# Side-chain swaps in a minibinder against a SnoaL-like domain

The target is a SnoaL-like domain-containing protein from Actinomycetes, and the sequence used here may be only one domain of it. Proteins of this family typically fold into a cone-shaped barrel of helices and strands around a cavity. The binder is a 91-residue minibinder that meets the target mainly through its strands and the loop near its C-terminus.

Target sequence: MATELTLTQTEEIRRLFALFSHVFDNGEVDALDQVFAADGAIELARTGSVFQGLDAIRKFNLSLGEHSPDHHTVDTVLSVDEDGTVRGRSRYLAILPDGSLHNGDYFDVLVHTEAGWRIAYRRSVPRYPLAGLH

Starting design: GVSVFINKYGAIAQAEFRDEDGRLVVAQAQVFRDEDDEDEDEDEFPAYSRQEDEDLEVEVWVNLKGKARVRLNGGEPVDVDADPKDFVIYF

Predicted starting complex, target first:
């Protein structure tokens, strides 16, 4: 009848999102293939920038240096479209290098590979402290 | 305002301005270093980006020397030497 994620699949995807923070925020760029699909992408919706493929994502990570925020992904809602596409909607909370906070939303497309779940596309949409965008 | 960050892996510039209605328009340009890139002319800008809404167009350039250039609504471009401490990225 309905195509739904199992509890195990849901927990595996939540673990994947936790792994993003550990890998990306620590600059462990060689391990980003455990987080993103080989052809995966990050989109920064505020600027329209898209980093397509693992090479671009790794370079983006490295180019941030000490200005990379620390991320916490929370409040994840997962769904499966009628065509079988798995999507995630999460709130993120990020700590900036100066200790201040911002949050936003991740709109994710997830794929299941032989090596486990991967982010195929992450669209990041910042929220606070951005006045005028809400 | 304009912020720029540069390290051995590349440079990123963000130009962030509010339109007449207070809405934020943000453009971001980035250039990554190839393996052993030597620095180019300080006045050459290989990376460019543009964002707009119905009231404001923001264009930004950046180079591997950490220089940025910004143009609002097609006006005169302005060169910027932003302090890296001002760089903030949201994602």
């Amino acid at each position: 009848m309905a195509t739904e994620l199992t509890l195990t699949q849901t927990e595996e995807i939540r673990r994947l999102f936790a792994l993003f923070s550990h890998v990306f925020d620590n600059g462990e760029v060689d391990a980003l293939d455990q987080v993103f699909a080989a052809d995966g992408a990050i989109e920064l919706a505020r600027t329209g920038s898209v980093f397509q493929g693992l090479d671009a994502i790794r370079k983006f990570n490295l180019s941030l240096g000490e200005h990379s925020p620390d991320h916490h992904t929370v409040d994840t809602v997962l769904s499966v479209d009628e065509d079988g596409t798995v999507r995630g909607r999460s709130r993120y909370l990020a700590i900036l290098p100066d200790g201040s906070l911002h949050n936003g939303d991740y709109f994710d497309v997830l794929v299941h590979t032989e090596a486990g779940w991967r982010i195929a596309y992450r669209r990041s949409v910042p929220r606070y402290p951005l006045a005028g965008l809400h | 305002g304009v912020s720029v960050f540069i390290n051995k892996y590349g440079a990123i510039a963000q130009a962030e301005f509010r339109d007449e209605d207070g809405r934020l328009v943000v453009a971001q340009a980035q250039v990554f270093r190839d393996e052993d890139d030597e620095d180019e002319d300080e006045d050459e800008f290989p990376a460019y980006s543009r964002q707009e809404d119905e009231d404001l167009e923001v264009e930004v350039w950046v180079n591997l020397k950490g220089k940025a250039r910004v143009r609002l609504n097609g006006g005169e471009p302005v060169d910027v030497d932003a302090d890296p401490k001002d760089f903030v990225i949201y994602f």

The site on the target combines a greasy patch with a more polar rim. The target's F24, L44, F60, L64 and P69 form much of the hydrophobic part, with H67 and H71 close by. Around them lie R46, T47 and S49, the helix residues K59, L62 and S63, and a further stretch that includes L96, H102 and P126.

In the starting design, binder residues F91 and I89 covered the greasy patch, and F32 reached F51, K59, F60 and S63 on the target. N7 and Q51 bonded to the target's backbone, while E16 formed a salt bridge with the target's R46.

Both the structures and the effects described here come from a prediction model's view of the interface; none has been tested at the bench. Each mutant was compared with the baseline, meaning the best design up to that point.

## 1. Y9H

The Y9H mutant probably bound less strongly than the baseline, so Y9 stayed. This loop residue sat against the target's L62, and H9 still did. The contact at the swap therefore doesn't explain the drop. Elsewhere, the salt bridge between the binder's E16 and the target's R46 disappeared, which may have contributed.

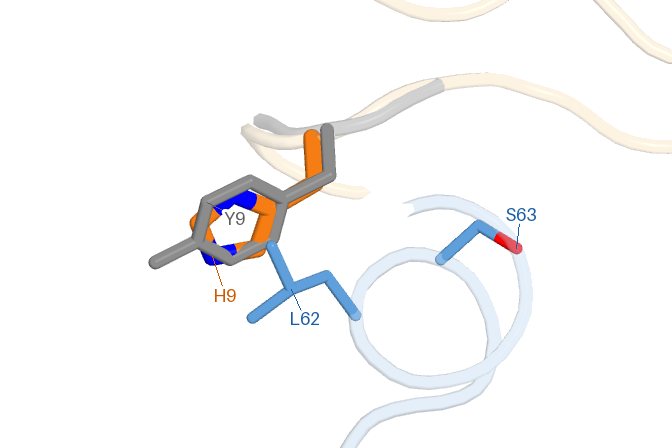
Close-up of Y9H, with the old side chain in gray, the new one in orange and the target's L62 and S63 in blue. In every panel, a dashed line is a polar contact in that particular model; a bond that most other predictions lack is treated as absent in the text.

## 2. I12L

It would seem that I12L left affinity for the target much lower, and I12 was kept. On strand 2, I12 lightly touched the target's S63 and L64; L12 kept only a slight contact with S63. The two side chains are equally greasy and differ in shape, so the fit may be what suffered. The E16 salt bridge to the target's R46 was lost as well.

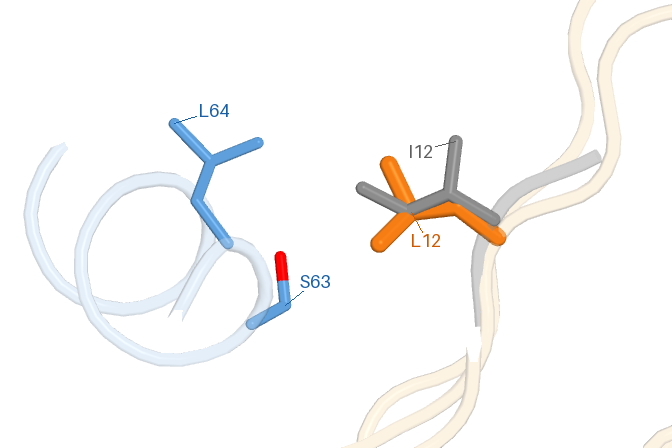
Close-up of I12L with the target's S63 and L64.

## 3. I89Y

With I89Y in place, the binder was predicted to fall far short of the baseline, which kept I89. The isoleucine, in the C-terminal loop, rested on the target's F60, L64 and P69. Y89 held F60 and L64 and gained L44, but lost P69. Nearby, F87 lost its contact and backbone hydrogen bond with the target's H67, while L24 gained a contact with G132. A bulkier side chain with a polar hydroxyl probably suited this greasy spot less well.

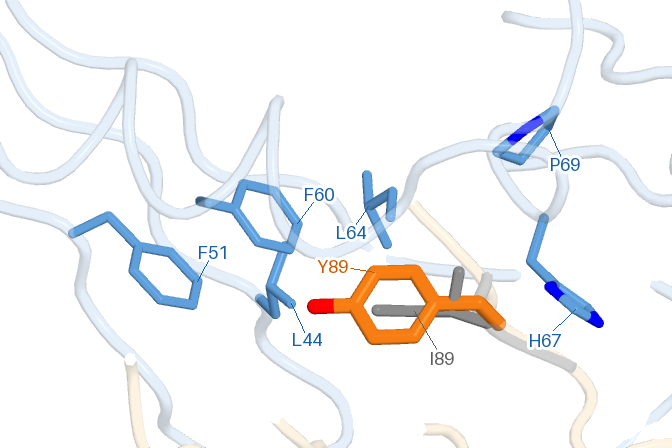
Close-up of I89Y with the target's L44, F51, F60, L64, H67 and P69.

## 4. F87L

The F87L mutant was scored against the baseline, and its predicted binding was judged much worse; F87 remained. This loop phenylalanine lay against the target's H67 and also made a backbone hydrogen bond to it. L87 had no lasting contact with the target, and the binder's F5 lost its hold on L64. Leucine is greasy but has no aromatic ring to set against the histidine, which may be why it failed.

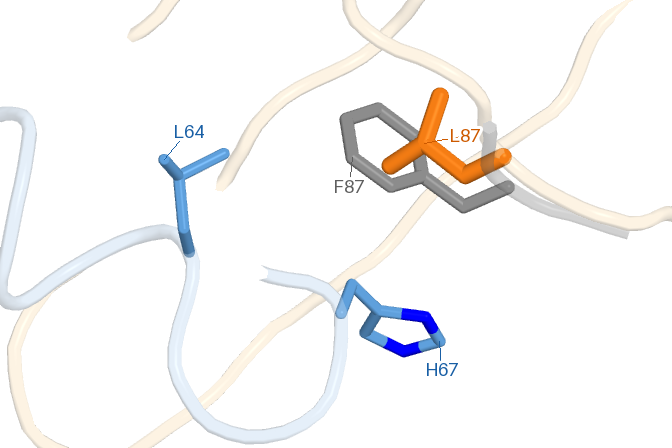
Close-up of F87L with the target's L64 and H67.

## 5. Q51R

From what the model said, Q51R likely enhanced binding, and R51 was carried forward into a new baseline. On strand 4, the Q51 side chain had bonded to the backbone of the target's T47 and rested on that residue. R51 kept both interactions and added a hydrogen bond to the backbone of R46. The longer side chain, with more hydrogen-bonding capacity, plausibly accounts for the gain. Y90 also picked up a contact with the target's L130.

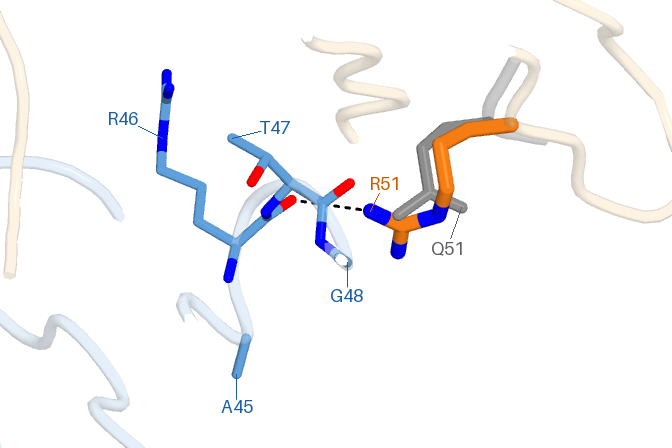
Close-up of Q51R with the target's A45, R46, T47 and G48.

## 6. R51G

The R51G mutant probably bound much less strongly than the baseline, so R51 stayed. Glycine has no side chain to replace the arginine's bonds to the backbone of the target's R46 and T47, and the contact with T47 went too. R18 and L24 gained contacts with G132 and A131 on the target. Against that, E16 and V26 let go of R46, and F87 lost its backbone hydrogen bond to H67.

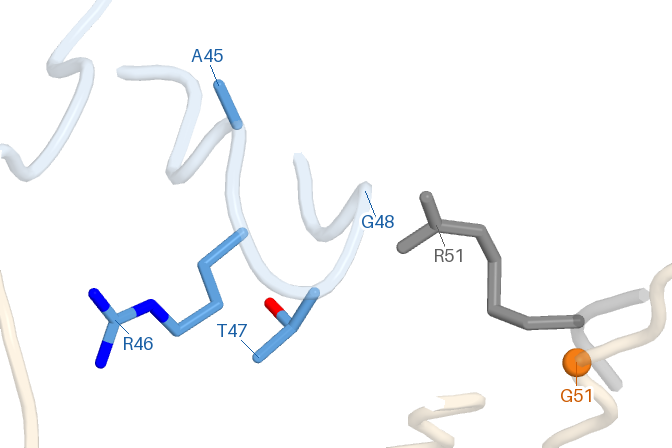
Close-up of R51G with the target's A45, R46, T47 and G48.

## 7. I89K

It would seem that I89K left affinity for the target far lower, and I89 was retained. In this baseline, I89 touched the target's L44, F60, L64 and P69, all hydrophobic. The model could not place K89 with confidence, so its new contacts are unknown. A positive charge is a poor match for such greasy surroundings, which is the likely reason for the loss.

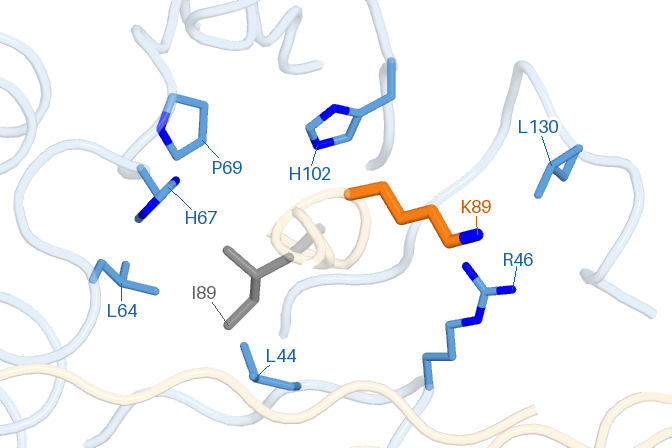
Close-up of I89K with the target's L44, R46, L64, H67, P69, H102 and L130.

## 8. R51E

With R51E in place, the binder was expected to perform far worse than the baseline, which kept R51. The arginine's side chain bonded to the backbone of the target's R46 and T47. E51 had no reliable position in the model, so none of those bonds can be assumed to survive. Glutamate is shorter and negatively charged, and the charge of the target's nearby R46 evidently didn't rescue it in the prediction.

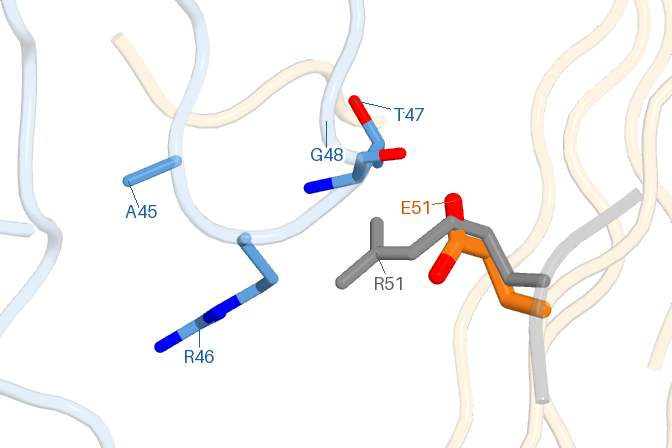
Close-up of R51E with the target's A45, R46, T47 and G48.

## 9. P84H

The P84H mutant was scored against the baseline, and its predicted binding was judged worse; P84 was kept. This loop residue had a backbone hydrogen bond to the target's H67, and H84 made no lasting contact. F87 lost both its contact and its backbone bond with the same histidine, and I89 lost L44. I12 gained F60. Replacing a rigid proline may have disturbed the loop, though the contacts can't prove it.

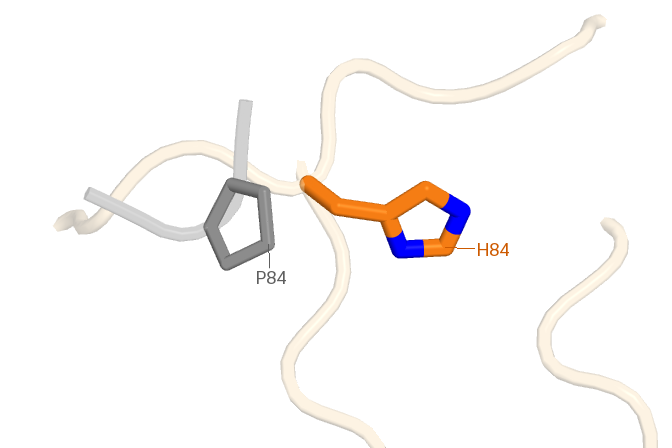
Close-up of P84H, where no target residue is close enough to be drawn.

## 10. F91Y

From what the model said, F91Y likely diminished binding, so F91 stayed. The phenylalanine filled a pocket lined by the target's F24, L44, F60, L64, P69 and H71, with a backbone hydrogen bond to H71. Y91 kept most of these contacts, added F20 and bonded to S68, but lost L44, and its backbone bond moved to Y106. P84 and F87 also lost their backbone bonds to H67. An extra hydroxyl in a largely greasy pocket may have cost more than its new bond returned.

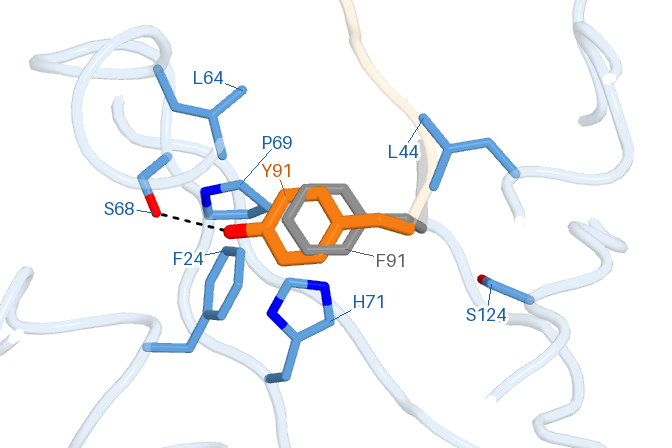
Close-up of F91Y with the target's F24, L44, L64, S68, P69, H71 and S124.

## 11. Y9L

The Y9L mutant probably bound much less strongly than the baseline, and Y9 was retained. The tyrosine rested on the target's L62, whereas L9 could not be placed with confidence. Leucine would be greasy enough for L62, so hydrophobicity alone doesn't seem to satisfy this position. Tyrosine's large ring and hydroxyl may both matter, since histidine, with a smaller ring, was also predicted to be weaker.

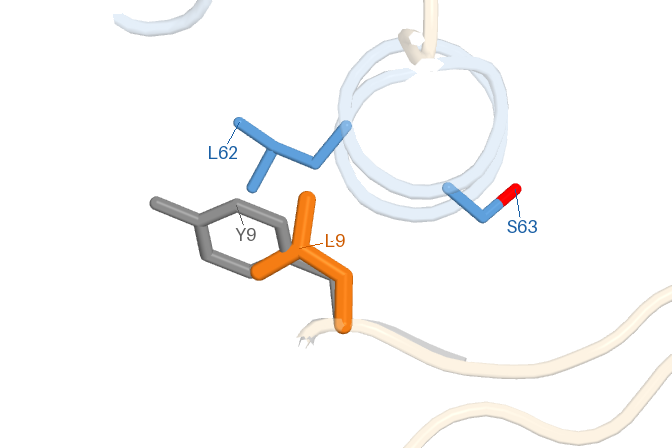
Close-up of Y9L, laid onto the earlier design's pose, with the target's L62 and S63.

## 12. N7D

It would seem that N7D left affinity for the target much lower, so the baseline kept N7. On strand 1, the asparagine side chain bonded to the backbone of the target's L62 and sat against S63. D7 had no dependable position in the model. The two side chains are nearly the same size, so the likely problem is the swap of a neutral amide for a negative charge.

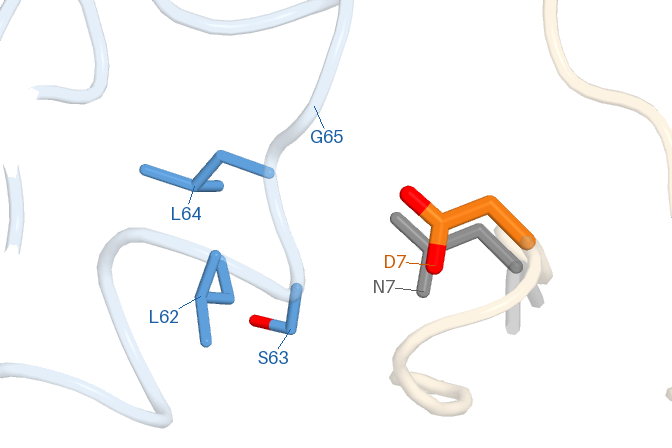
Close-up of N7D with the target's L62, S63, L64 and G65.

## 13. F5I

With F5I in place, the binder was predicted to outperform the baseline, and I5 was carried forward alongside R51. F5, on strand 1, had touched the target's L64, E66 and H67; I5 kept L64 and H67. I12 gained contacts with F60 and L64, perhaps because the smaller greasy side chain left it more room. This came despite the loss of the backbone hydrogen bonds from P84 and F87 to H67.

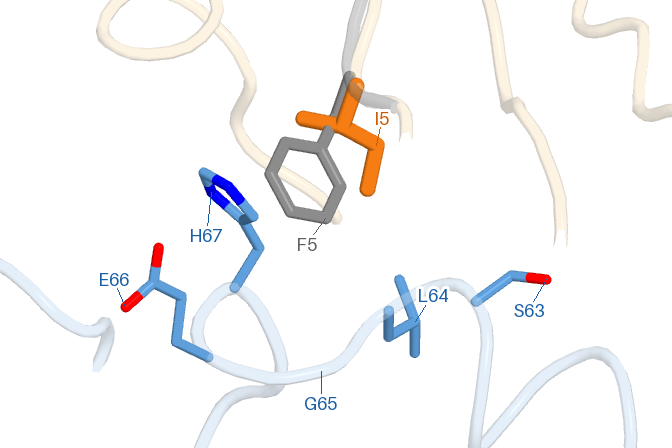
Close-up of F5I with the target's S63, L64, G65, E66 and H67.

## 14. I6R

The I6R mutant was scored against the baseline, and its predicted binding was judged about equivalent; the baseline kept I6. Neither I6 nor R6 had a lasting contact with the target. That fits a position where even a change from greasy to positively charged made little difference.

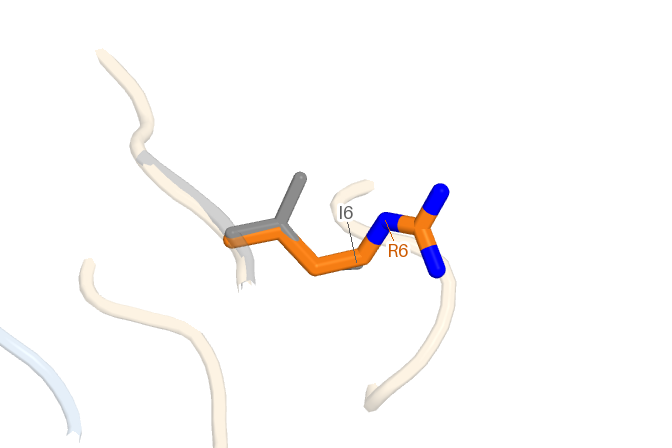
Close-up of I6R, where no target residue is close enough to be drawn.

## 15. F87M

From what the model said, F87M likely diminished binding, and F87 stayed. The phenylalanine lay against the target's H67, and M87 lost that contact, just as leucine had. I5 and I12 also lost L64, and I89 lost L44, while Q14 gained a hydrogen bond to R46. Two flexible, greasy replacements have now failed to hold H67, which suggests that the aromatic ring matters.

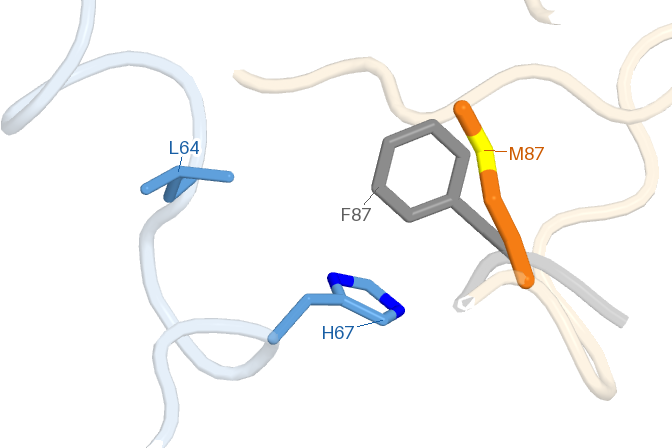
Close-up of F87M with the target's L64 and H67.

## 16. F32L

The F32L mutant probably bound much less strongly than the baseline, so F32 was kept. On strand 3, F32 touched the target's F51, K59, F60 and S63, but L32 reached only K59. R18 gained a contact and a side-chain bond to the backbone of G132, evidently too little to compensate. The smaller side chain, without a ring, probably covered too little of this surface.

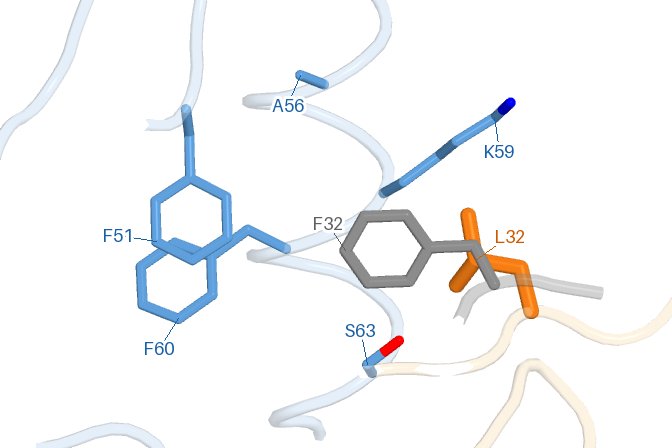
Close-up of F32L with the target's F51, A56, K59, F60 and S63.

## 17. F32A

It would seem that F32A left affinity for the target lower, and F32 stayed. A32, like L32, kept only K59. Q30 moved from F51 to F60 and bonded to the backbone of K59, while E16 lost its salt bridge to R46. Lost bulk again looks like the likely cause. The contacts don't clearly show why alanine was predicted to do less harm than leucine.

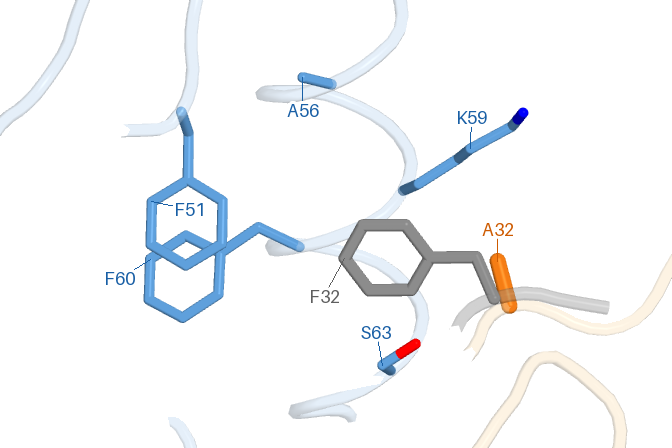
Close-up of F32A with the target's F51, A56, K59, F60 and S63.

## The final design

The best design overall was the starting sequence with Q51R + F5I, predicted to bind far better than the start.

Final design: GVSVIINKYGAIAQAEFRDEDGRLVVAQAQVFRDEDDEDEDEDEFPAYSRREDEDLEVEVWVNLKGKARVRLNGGEPVDVDADPKDFVIYF

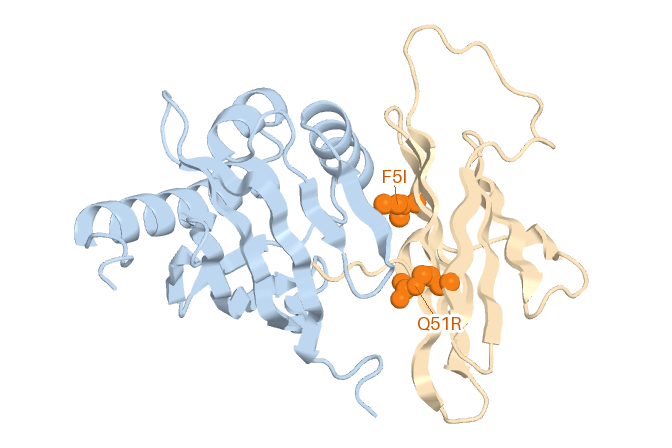
The whole final complex, with the target in pale blue, the binder in pale orange and the side chains that differ from the start as orange spheres.

## What this target wants from a binder

The predictions favor a greasy, well-fitted core. Position 91 favors phenylalanine over tyrosine, and position 89 favors isoleucine over tyrosine or lysine. Position 32 wants a phenylalanine to cover the target's F51, F60 and S63. At position 87, an aromatic ring against H67 did better than leucine or methionine.

On strand 1, isoleucine was favored over phenylalanine at position 5. At position 12, isoleucine was favored over leucine, so shape seems to count as well as greasiness.

The rim calls for hydrogen bonding. Position 51 favors a long arginine that reaches the backbone of the target's R46 and T47; glutamine served less well, and glycine and glutamate did much worse. Position 7 favors neutral asparagine over aspartate, and position 9 favors tyrosine over histidine or leucine. Proline was the better choice at position 84, for reasons that remain uncertain. E16 was never swapped, but its salt bridge to R46 vanished in several weaker mutants, so it seems worth preserving.

What to avoid, then, is charge or an added hydroxyl in the greasy patch, smaller side chains where a phenylalanine fills space, and negative charge at positions 7 and 51. Position 6, which makes no lasting contact, appears tolerant, at least of arginine.